# Reading a minibinder's interface with a thiol-disulfide isomerase

Our target is a thiol-disulfide isomerase from Magnetospirillum, or possibly one domain of it: MILDRRTLLAGGLALAARPAWAVRVAQGLFVTEPARPLPDIDIRDNQNQPAGVSTWKGKPTLVNLWASWCLPCVAELPALDRLKPIIEPEGLRVVALCLDRSGAVGAVNTYARLGIKNLAVSVDYRRQAGESFGAAVLPTTLLLDSQGREVARFVGGAAWDGPESLALLRALIAGKPVTADMAPPLVRPTSNP

We start from this 86-residue minibinder: MREIEMKPEDLEGLSKAEIIRKLKEEHPELFEKKEEDDVVYINIEILNEDGDILASIELESNEEDDDGKYSFDYPGELKLLIKRVE

Here is the predicted structure of the unmutated complex.
Amino acid sequence: MILDRRTLLAGGLALAARPAWAVRVAQGLFVTEPARPLPDIDIRDNQNQPAGVSTWKGKPTLVNLWASWCLPCVAELPALDRLKPIIEPEGLRVVALCLDRSGAVGAVNTYARLGIKNLAVSVDYRRQAGESFGAAVLPTTLLLDSQGREVARFVGGAAWDGPESLALLRALIAGKPVTADMAPPLVRPTSNP
Amino acid sequence: MREIEMKPEDLEGLSKAEIIRKLKEEHPELFEKKEEDDVVYINIEILNEDGDILASIELESNEEDDDGKYSFDYPGELKLLIKRVE
Repeated sequence: MILDRRTLLAGGLALAARPAWAVRVAQGLFVTEPARPLPDIDIRDNQNQPAGVSTWKGKPTLVNLWASWCLPCVAELPALDRLKPIIEPEGLRVVALCLDRSGAVGAVNTYARLGIKNLAVSVDYRRQAGESFGAAVLPTTLLLDSQGREVARFVGGAAWDGPESLALLRALIAGKPVTADMAPPLVRPTSNP
Repeated sequence: MREIEMKPEDLEGLSKAEIIRKLKEEHPELFEKKEEDDVVYINIEILNEDGDILASIELESNEEDDDGKYSFDYPGELKLLIKRVE
């Protein structure tokens, strides 16, 4: 069911009895207004150290939600791996958050198979990110401001190290508002890049 | 291994729990358990007309009703492939 939610999103606590929100399958870049704080769910690195929302403050952050059984997710990991050494010196953090039920094992095995060199392991240990971040479809990539608030998200695969993606991420680093016309093109996950 | 093909219209407007109930009623073989406490995981791959896998949804066999309803808003035709995750 699709509802016009603009009038219902205006209020604060007055919206306690809200209608059901839609889980969108639509692909591309979606601007989040107002910027959305994220719940601090239990996210760990492969050394079982906290690696969640509190660690994403201080600079803008790209958070890619993925799983090893998600073919389009796995297909875009190499681009994220190439992106990280380019963009992190410019002031944007890159996080690939694994949602595998096996915890870190799935991420480690996938990274080894793909030859991933730069991405760190981050794991949603309690399987909370889908519901808590409102991301029931993978891949979903959250774009966070320096306060750890979501300002946009991208649903689907992108060439994250490509020129359109770099332009979007550099705008985020510069503190510019993200707009829908900044969307990188969708990448077909079964196509050879 | 077992793949079920559906259209977005078959899942439009359903919550996670409603989808699982529908799948259990229509395709109970997806939910065969080896142990009573096992949770079965279902993957729904979303494909465009060209057969590209655009996205994936994972559901648990013990999903309860939640507030979210699925809406498939895409300019082209979509196909859904549902399968059990090992």

Let's walk around the site. Binder strand 4 pairs with the backbone of target Val23 and Val25, while strand 3 pairs with target Leu138 and lies against Trp69 and Val137. A binder loop covers target Leu71 and Pro72, and acidic binder side chains meet target Arg101 and Arg188.

Every structure here is computed, and every judgment of binding is a prediction rather than a measurement. At each step, a script mutates the best design so far, which we'll call the baseline.

## Step 1: Positions 25, 55 and 84

With Glu25 to Lys, Ala55 to Thr and Arg84 to Gly, the binder's predicted grip on the target loosens. We keep the baseline.

The variant cannot be placed reliably, so we have only the old contacts. Binder Glu25, in helix 1, and Arg84, in strand 5, have no lasting partners on the target. Ala55, in strand 3, grazes target Pro72, Val137, Leu138 and Pro139. A branched threonine might crowd that spot, though the other mutations could also disturb the fold.

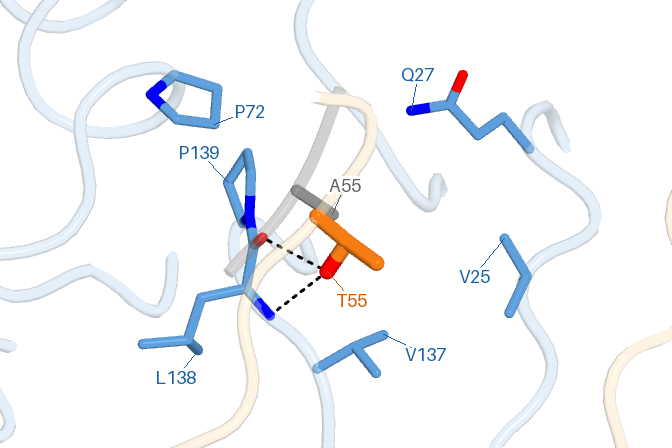
Ala55 to Thr, with the old side chain gray, the new one orange, and target residues including Pro72, Val137, Leu138 and Pro139 blue. These views use one predicted model apiece and draw its polar contacts as dashes; the text goes by what most predictions agree on, which may be fewer bonds.

## Step 2: Positions 41, 52 and 72

Upon changing Tyr41 to His, Asp52 to Ala and Phe72 to Tyr, the complex is predicted to form far less readily. The baseline stays.

In the baseline, Tyr41 of strand 2 leans on target Arg101, loop residue Asp52 makes a salt bridge to target Arg188, and Phe72 of strand 4 covers target Val25. The mutations shrink a ring, remove a charge and add a hydroxyl near a nonpolar contact. With no trustworthy model of the new complex, we cannot apportion the blame.

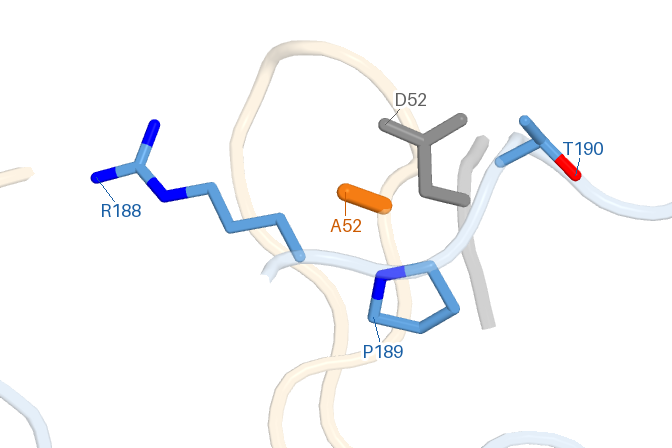
Asp52 to Ala, beside target Arg188, Pro189 and Thr190.

## Step 3: Positions 53, 56 and 74

If Ile53 to Tyr, Ser56 to Ala and Tyr74 to Phe are introduced, the computed verdict for binding is improvement. All three enter the baseline.

Loop residue Tyr53 keeps isoleucine's contacts with target Leu71 and Pro72 and also reaches Pro189. In strand 3, Ala56 retains the backbone hydrogen bond to target Leu138 and now meets Trp69. Loop residue Phe74 settles onto target Val25, Ala26 and Gln27, where tyrosine had no steady hold.

The binder also shifts, so its Ile57 and Tyr70 meet target Val25 as its Ile46 lets go. Better nonpolar packing is a plausible explanation, but no single mutation can claim it.

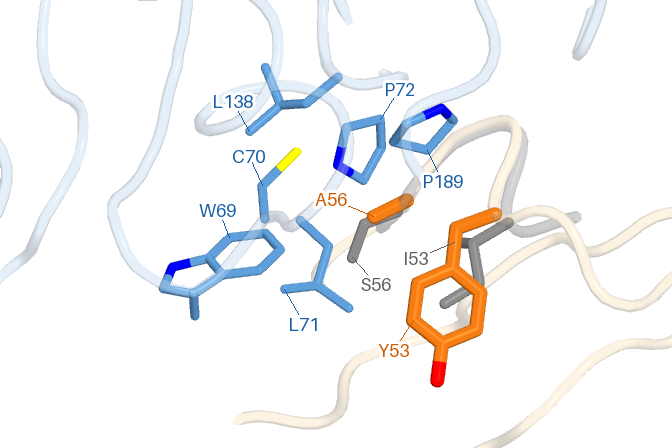
Ile53 to Tyr and Ser56 to Ala, with target Trp69, Cys70, Leu71, Pro72, Leu138 and Pro189.

## Step 4: Position 55

The Ala55 to Gly mutant is expected to bind far less avidly than the baseline, so alanine stays.

This strand 3 residue only brushes target Gln27, Pro72, Val137 and Leu138, yet without its methyl group the binder finds no dependable placement. Such light contacts hardly explain so large a loss. Perhaps flexible glycine unsettles the strand right beside its pairing with the target.

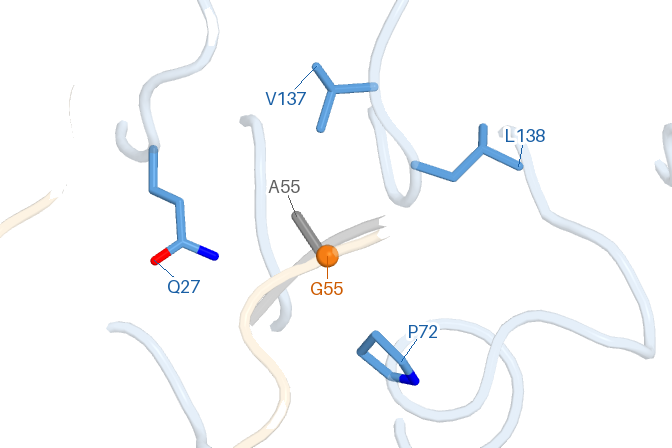
Ala55 to Gly, laid onto the earlier design's pose, near target Gln27, Pro72, Val137 and Leu138.

## Step 5: Positions 50, 58 and 69

With Asp50 to Ser, Glu58 to Asp and Lys69 to Arg, the modelled grip loosens, and none is kept.

Ser50 gives up a faint loop contact with target Arg188. The shorter Asp58, in strand 3, still touches target Trp69 and bridges to Arg101. In strand 4, Arg69 trades packing against target Trp21 for a backbone hydrogen bond to it. Elsewhere, binder Ile57 loses target Val137, and binder Ser71 loses its hydrogen bond to target Arg18. These small losses may add up.

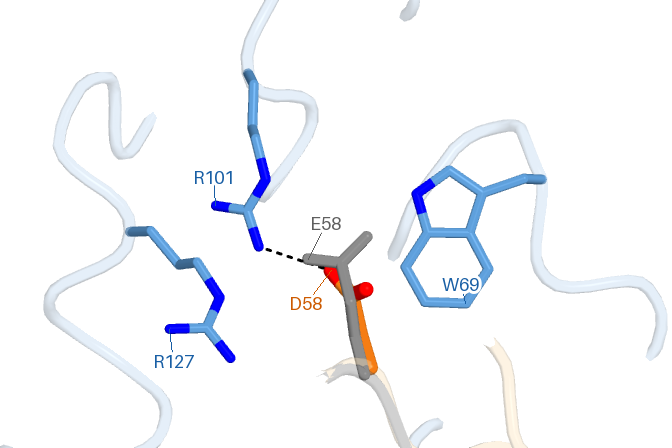
Glu58 to Asp, with target Trp69, Arg101 and Arg127.

## Step 6: Position 76

Upon changing Gly76 to Glu, the complex is predicted to form more readily, and we carry the glutamate forward.

Glycine in this loop has no stable contact with the target. Glutamate reaches out to form a salt bridge with target Arg188, and binder Leu54 now rests against the same arginine. The new charge pair probably outweighs the contacts that strand 4 loses with target Trp21 and Arg18.

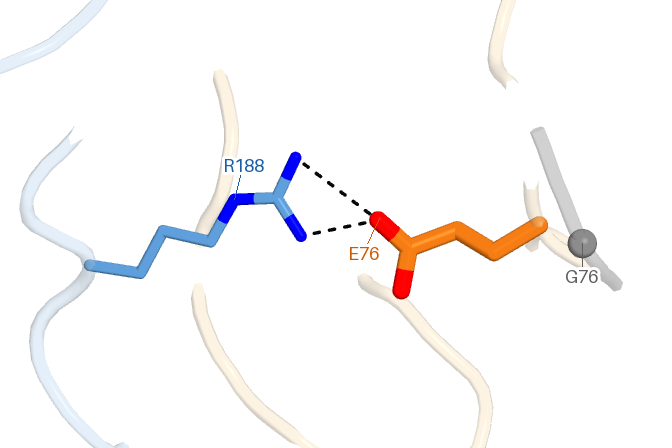
Gly76 to Glu, with target Arg188.

## Step 7: Position 67

If we change Asp67 to Ala, the prediction is improved binding. Ala67 joins the baseline.

In the loop before strand 4, aspartate scarcely reaches target Trp21, whereas alanine sits against it. A carboxylate is costly to strip of water, so a small nonpolar group probably makes a better neighbour for the indole ring.

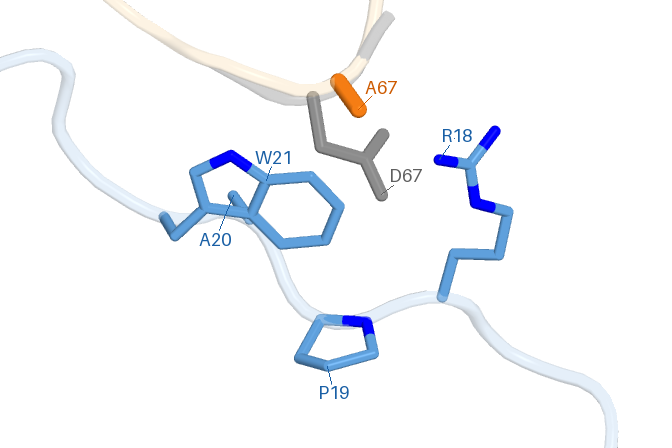
Asp67 to Ala, beside target Arg18, Pro19, Ala20 and Trp21.

## Step 8: Positions 60, 69 and 72

The mutant carrying Glu60 to His, Lys69 to Arg and Phe72 to Ala is expected to bind far less avidly, and we set it aside.

Each position gives something up. His60, in strand 3, loses the salt bridge that glutamate makes to target Arg127. Arg69 keeps its backbone pairing with target Val23 but loses that with Trp21. Ala72 hardly reaches target Val25, which the phenyl ring covered. Removing that ring is a tempting explanation, but it isn't tested alone.

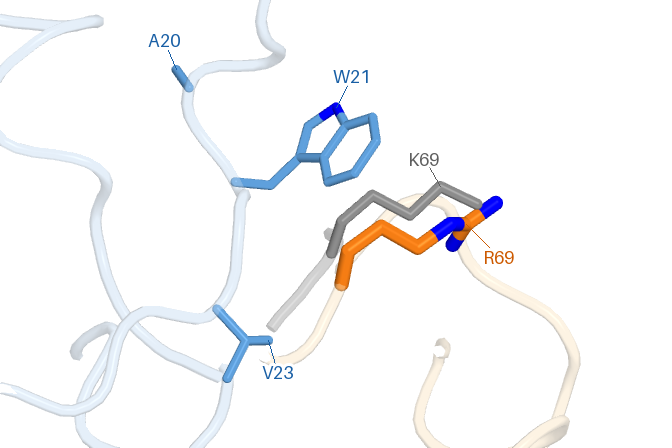
Lys69 to Arg, with target Ala20, Trp21 and Val23.

## Step 9: Position 53

With Tyr53 to Ile, the predicted grip neither tightens nor loosens appreciably. Tyrosine remains.

Both side chains cover target Leu71 and Pro72, so this patch seems content with either an aromatic or an aliphatic partner. Notice that this undoes part of step 3, hinting that the gain there owes more to binder Ala56, Phe74 or both.

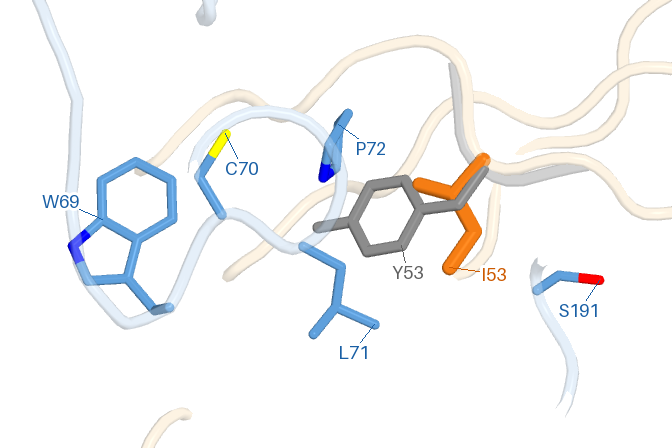
Tyr53 to Ile, near target Trp69, Cys70, Leu71, Pro72 and Ser191.

## Step 10: Position 41

Upon changing Tyr41 to Phe, the modelled complex forms about as readily, and the baseline is unchanged.

Either ring lies against target Arg101 and Arg127. Aromatic faces suit arginine's flat, charged end, and here the hydroxyl appears dispensable.

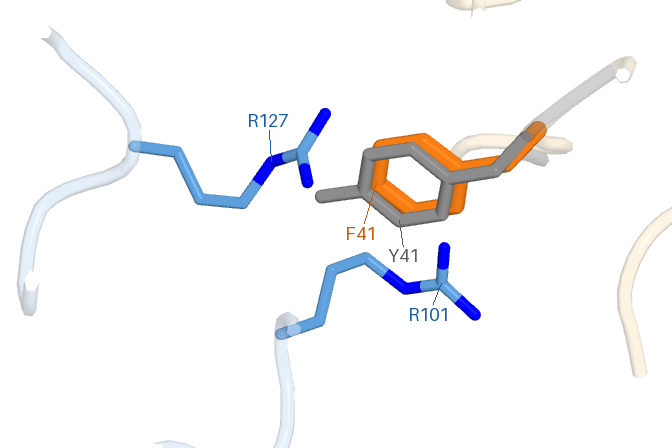
Tyr41 to Phe, with target Arg101 and Arg127.

## Step 11: Position 70

If Tyr70 to Glu is introduced, the computed verdict is impaired binding. We keep tyrosine.

From strand 4, its ring spans target Val23 and Val25, while glutamate reaches only Val23. The binder shifts and picks up some contacts, but its Leu54 loses a hydrogen bond to target Gln27, its Ile57 leaves target Val25, and its Lys69 unpairs from target Trp21. A charged side chain seems a poor cover for these valines.

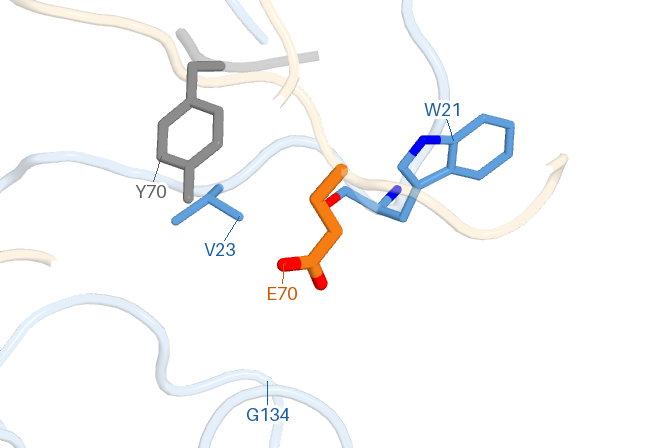
Tyr70 to Glu, with the old binder laid onto the new pose, near target Trp21, Val23 and Gly134.

## Step 12: Positions 58, 68 and 74

The mutant with Glu58 to Ala, Gly68 to Ala and Phe74 to Tyr is predicted to bind less avidly, so the baseline holds.

Ala58 still touches target Trp69 but forfeits salt bridges to Arg101 and Arg127. Ala68, in strand 4, gains packing against target Trp21. Tyr74 covers the same target residues as phenylalanine, although binder Leu54 loses its hydrogen bond to target Gln27. The shorter side chain at 58 or the hydroxyl at 74 could be responsible, and we cannot clear Ala68 either.

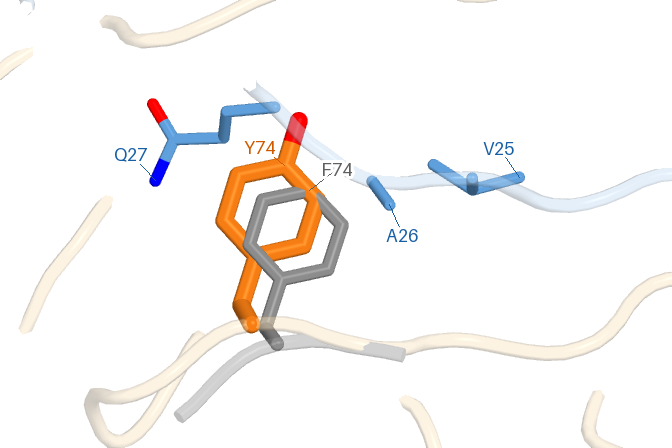
Phe74 to Tyr, with target Val25, Ala26 and Gln27.

## Step 13: Positions 41, 54 and 60

With Tyr41 to Asp, Leu54 to Phe and Glu60 to Asp, the computed grip loosens. Nothing is carried forward.

Asp41 replaces ring packing with salt bridges to target Arg101 and Arg127, and Asp60 pairs with target Arg101 instead of Arg127. The bulkier Phe54, in strand 3, lies against target Gln27 and Arg188, while binder Glu76 loses its bridge to that arginine. That may undo the benefit of step 6. New salt bridges, you see, don't guarantee a better prediction.

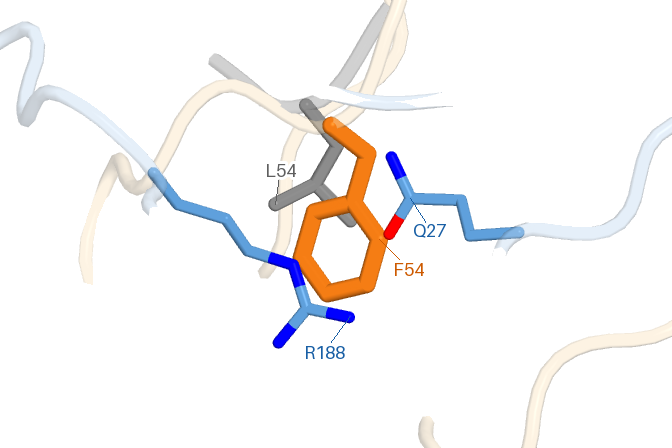
Leu54 to Phe, with target Gln27 and Arg188.

## Step 14: Positions 52, 58 and 71

Upon changing Asp52 to Ala, Glu58 to Gln and Ser71 to Thr, the complex is expected to form more readily. This becomes the baseline.

Ala52 still rests on target Arg188. Gln58 stays against target Trp69 while giving up its salt bridges, and Thr71 preserves the backbone pairing with target Val23 and Val25. Binder Ala56 gains contact with target Trp69 and Cys70.

These contacts don't fully explain the gain, though threonine's liking for strands may help. Ala52 also appeared in step 2, so either its companions caused that loss or its effect depends on context.

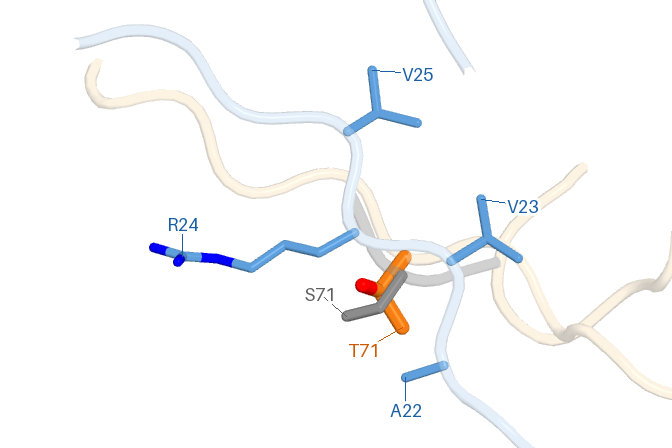
Ser71 to Thr, alongside target Ala22, Val23, Arg24 and Val25.

## Step 15: Position 58

If Gln58 to Met is introduced, predicted binding is essentially unchanged, and glutamine stays.

Both side chains lie on target Trp69. Added contacts elsewhere, including a hydrogen bond from binder Asn43 to that tryptophan's backbone, bring no clear benefit. Length may matter more than charge at 58, although the shorter aspartate and alanine were tried only alongside other mutations.

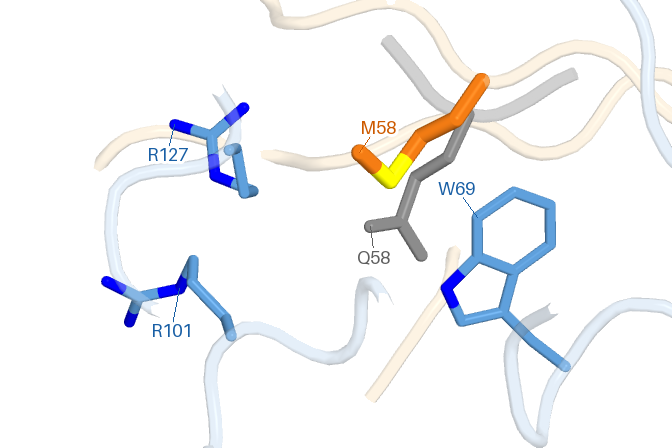
Gln58 to Met, with target Trp69, Arg101 and Arg127.

## Step 16: Position 73

The Asp73 to Glu mutant is expected to bind much as the baseline does, so we keep aspartate.

In this loop, either acid lies against target Arg24 and forms a salt bridge with it, while the backbone pairs with target Val25. Arginine's flexibility probably accommodates the extra methylene.

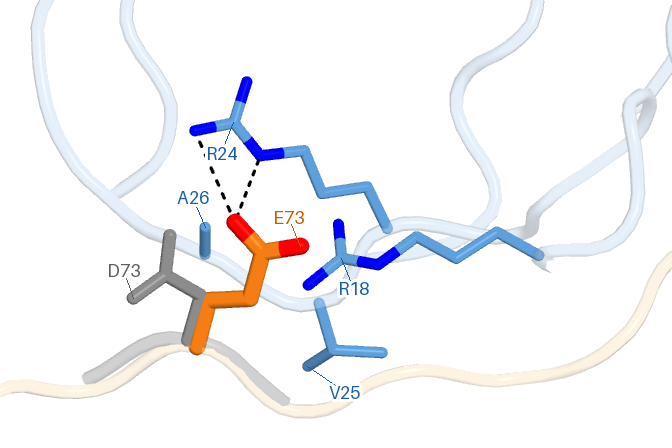
Asp73 to Glu, near target Arg18, Arg24, Val25 and Ala26.

## What this target wants

The best design comes from step 14, and its predicted binding is far better than the starting design's: MREIEMKPEDLEGLSKAEIIRKLKEEHPELFEKKEEDDVVYINIEILNEDGAYLAAIQLESNEEDDAGKYTFDFPEELKLLIKRVE

Its interface is modelled with confidence, and its new residues are Ala52, Tyr53, Ala56, Gln58, Ala67, Thr71, Phe74 and Glu76.

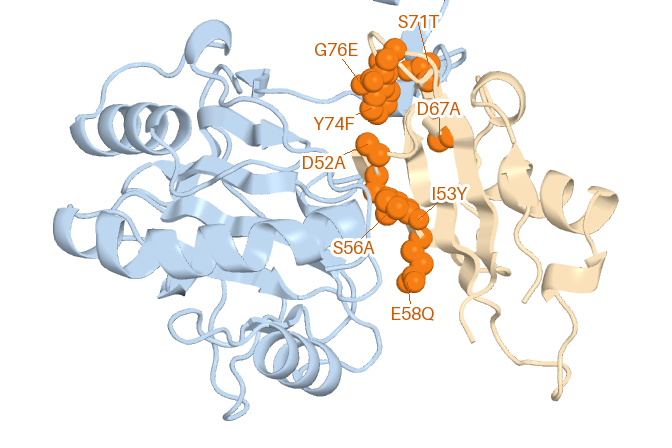
The final complex, with the target pale blue, the binder pale orange and the side chains that differ from the start as orange spheres.

The predictions favor a binder that pairs its backbone with target Trp21, Val23 and Val25, here through positions 67, 69, 71 and 73, and with target Leu138 through position 56. Around that pairing they favor nonpolar cover: aromatic rings at binder 70, 72 and 74 over the target's valines, and alanines at 67 and 56 beside target Trp21 and Trp69, respectively.

Acids suit binder 76, facing target Arg188, and binder 73, facing target Arg24, while binder Glu60 pairs with target Arg127. There is latitude elsewhere in the binder: tyrosine or phenylalanine at 41, tyrosine or isoleucine at 53, and glutamine or methionine at 58.

The clearest things to avoid, by these predictions, are glycine at binder 55 and glutamate at 70. More tentatively, since these mutations came in groups, they discourage threonine at 55, arginine at 69, histidine or aspartate at 41 or 60, and replacing Leu54, Phe72 or Phe74.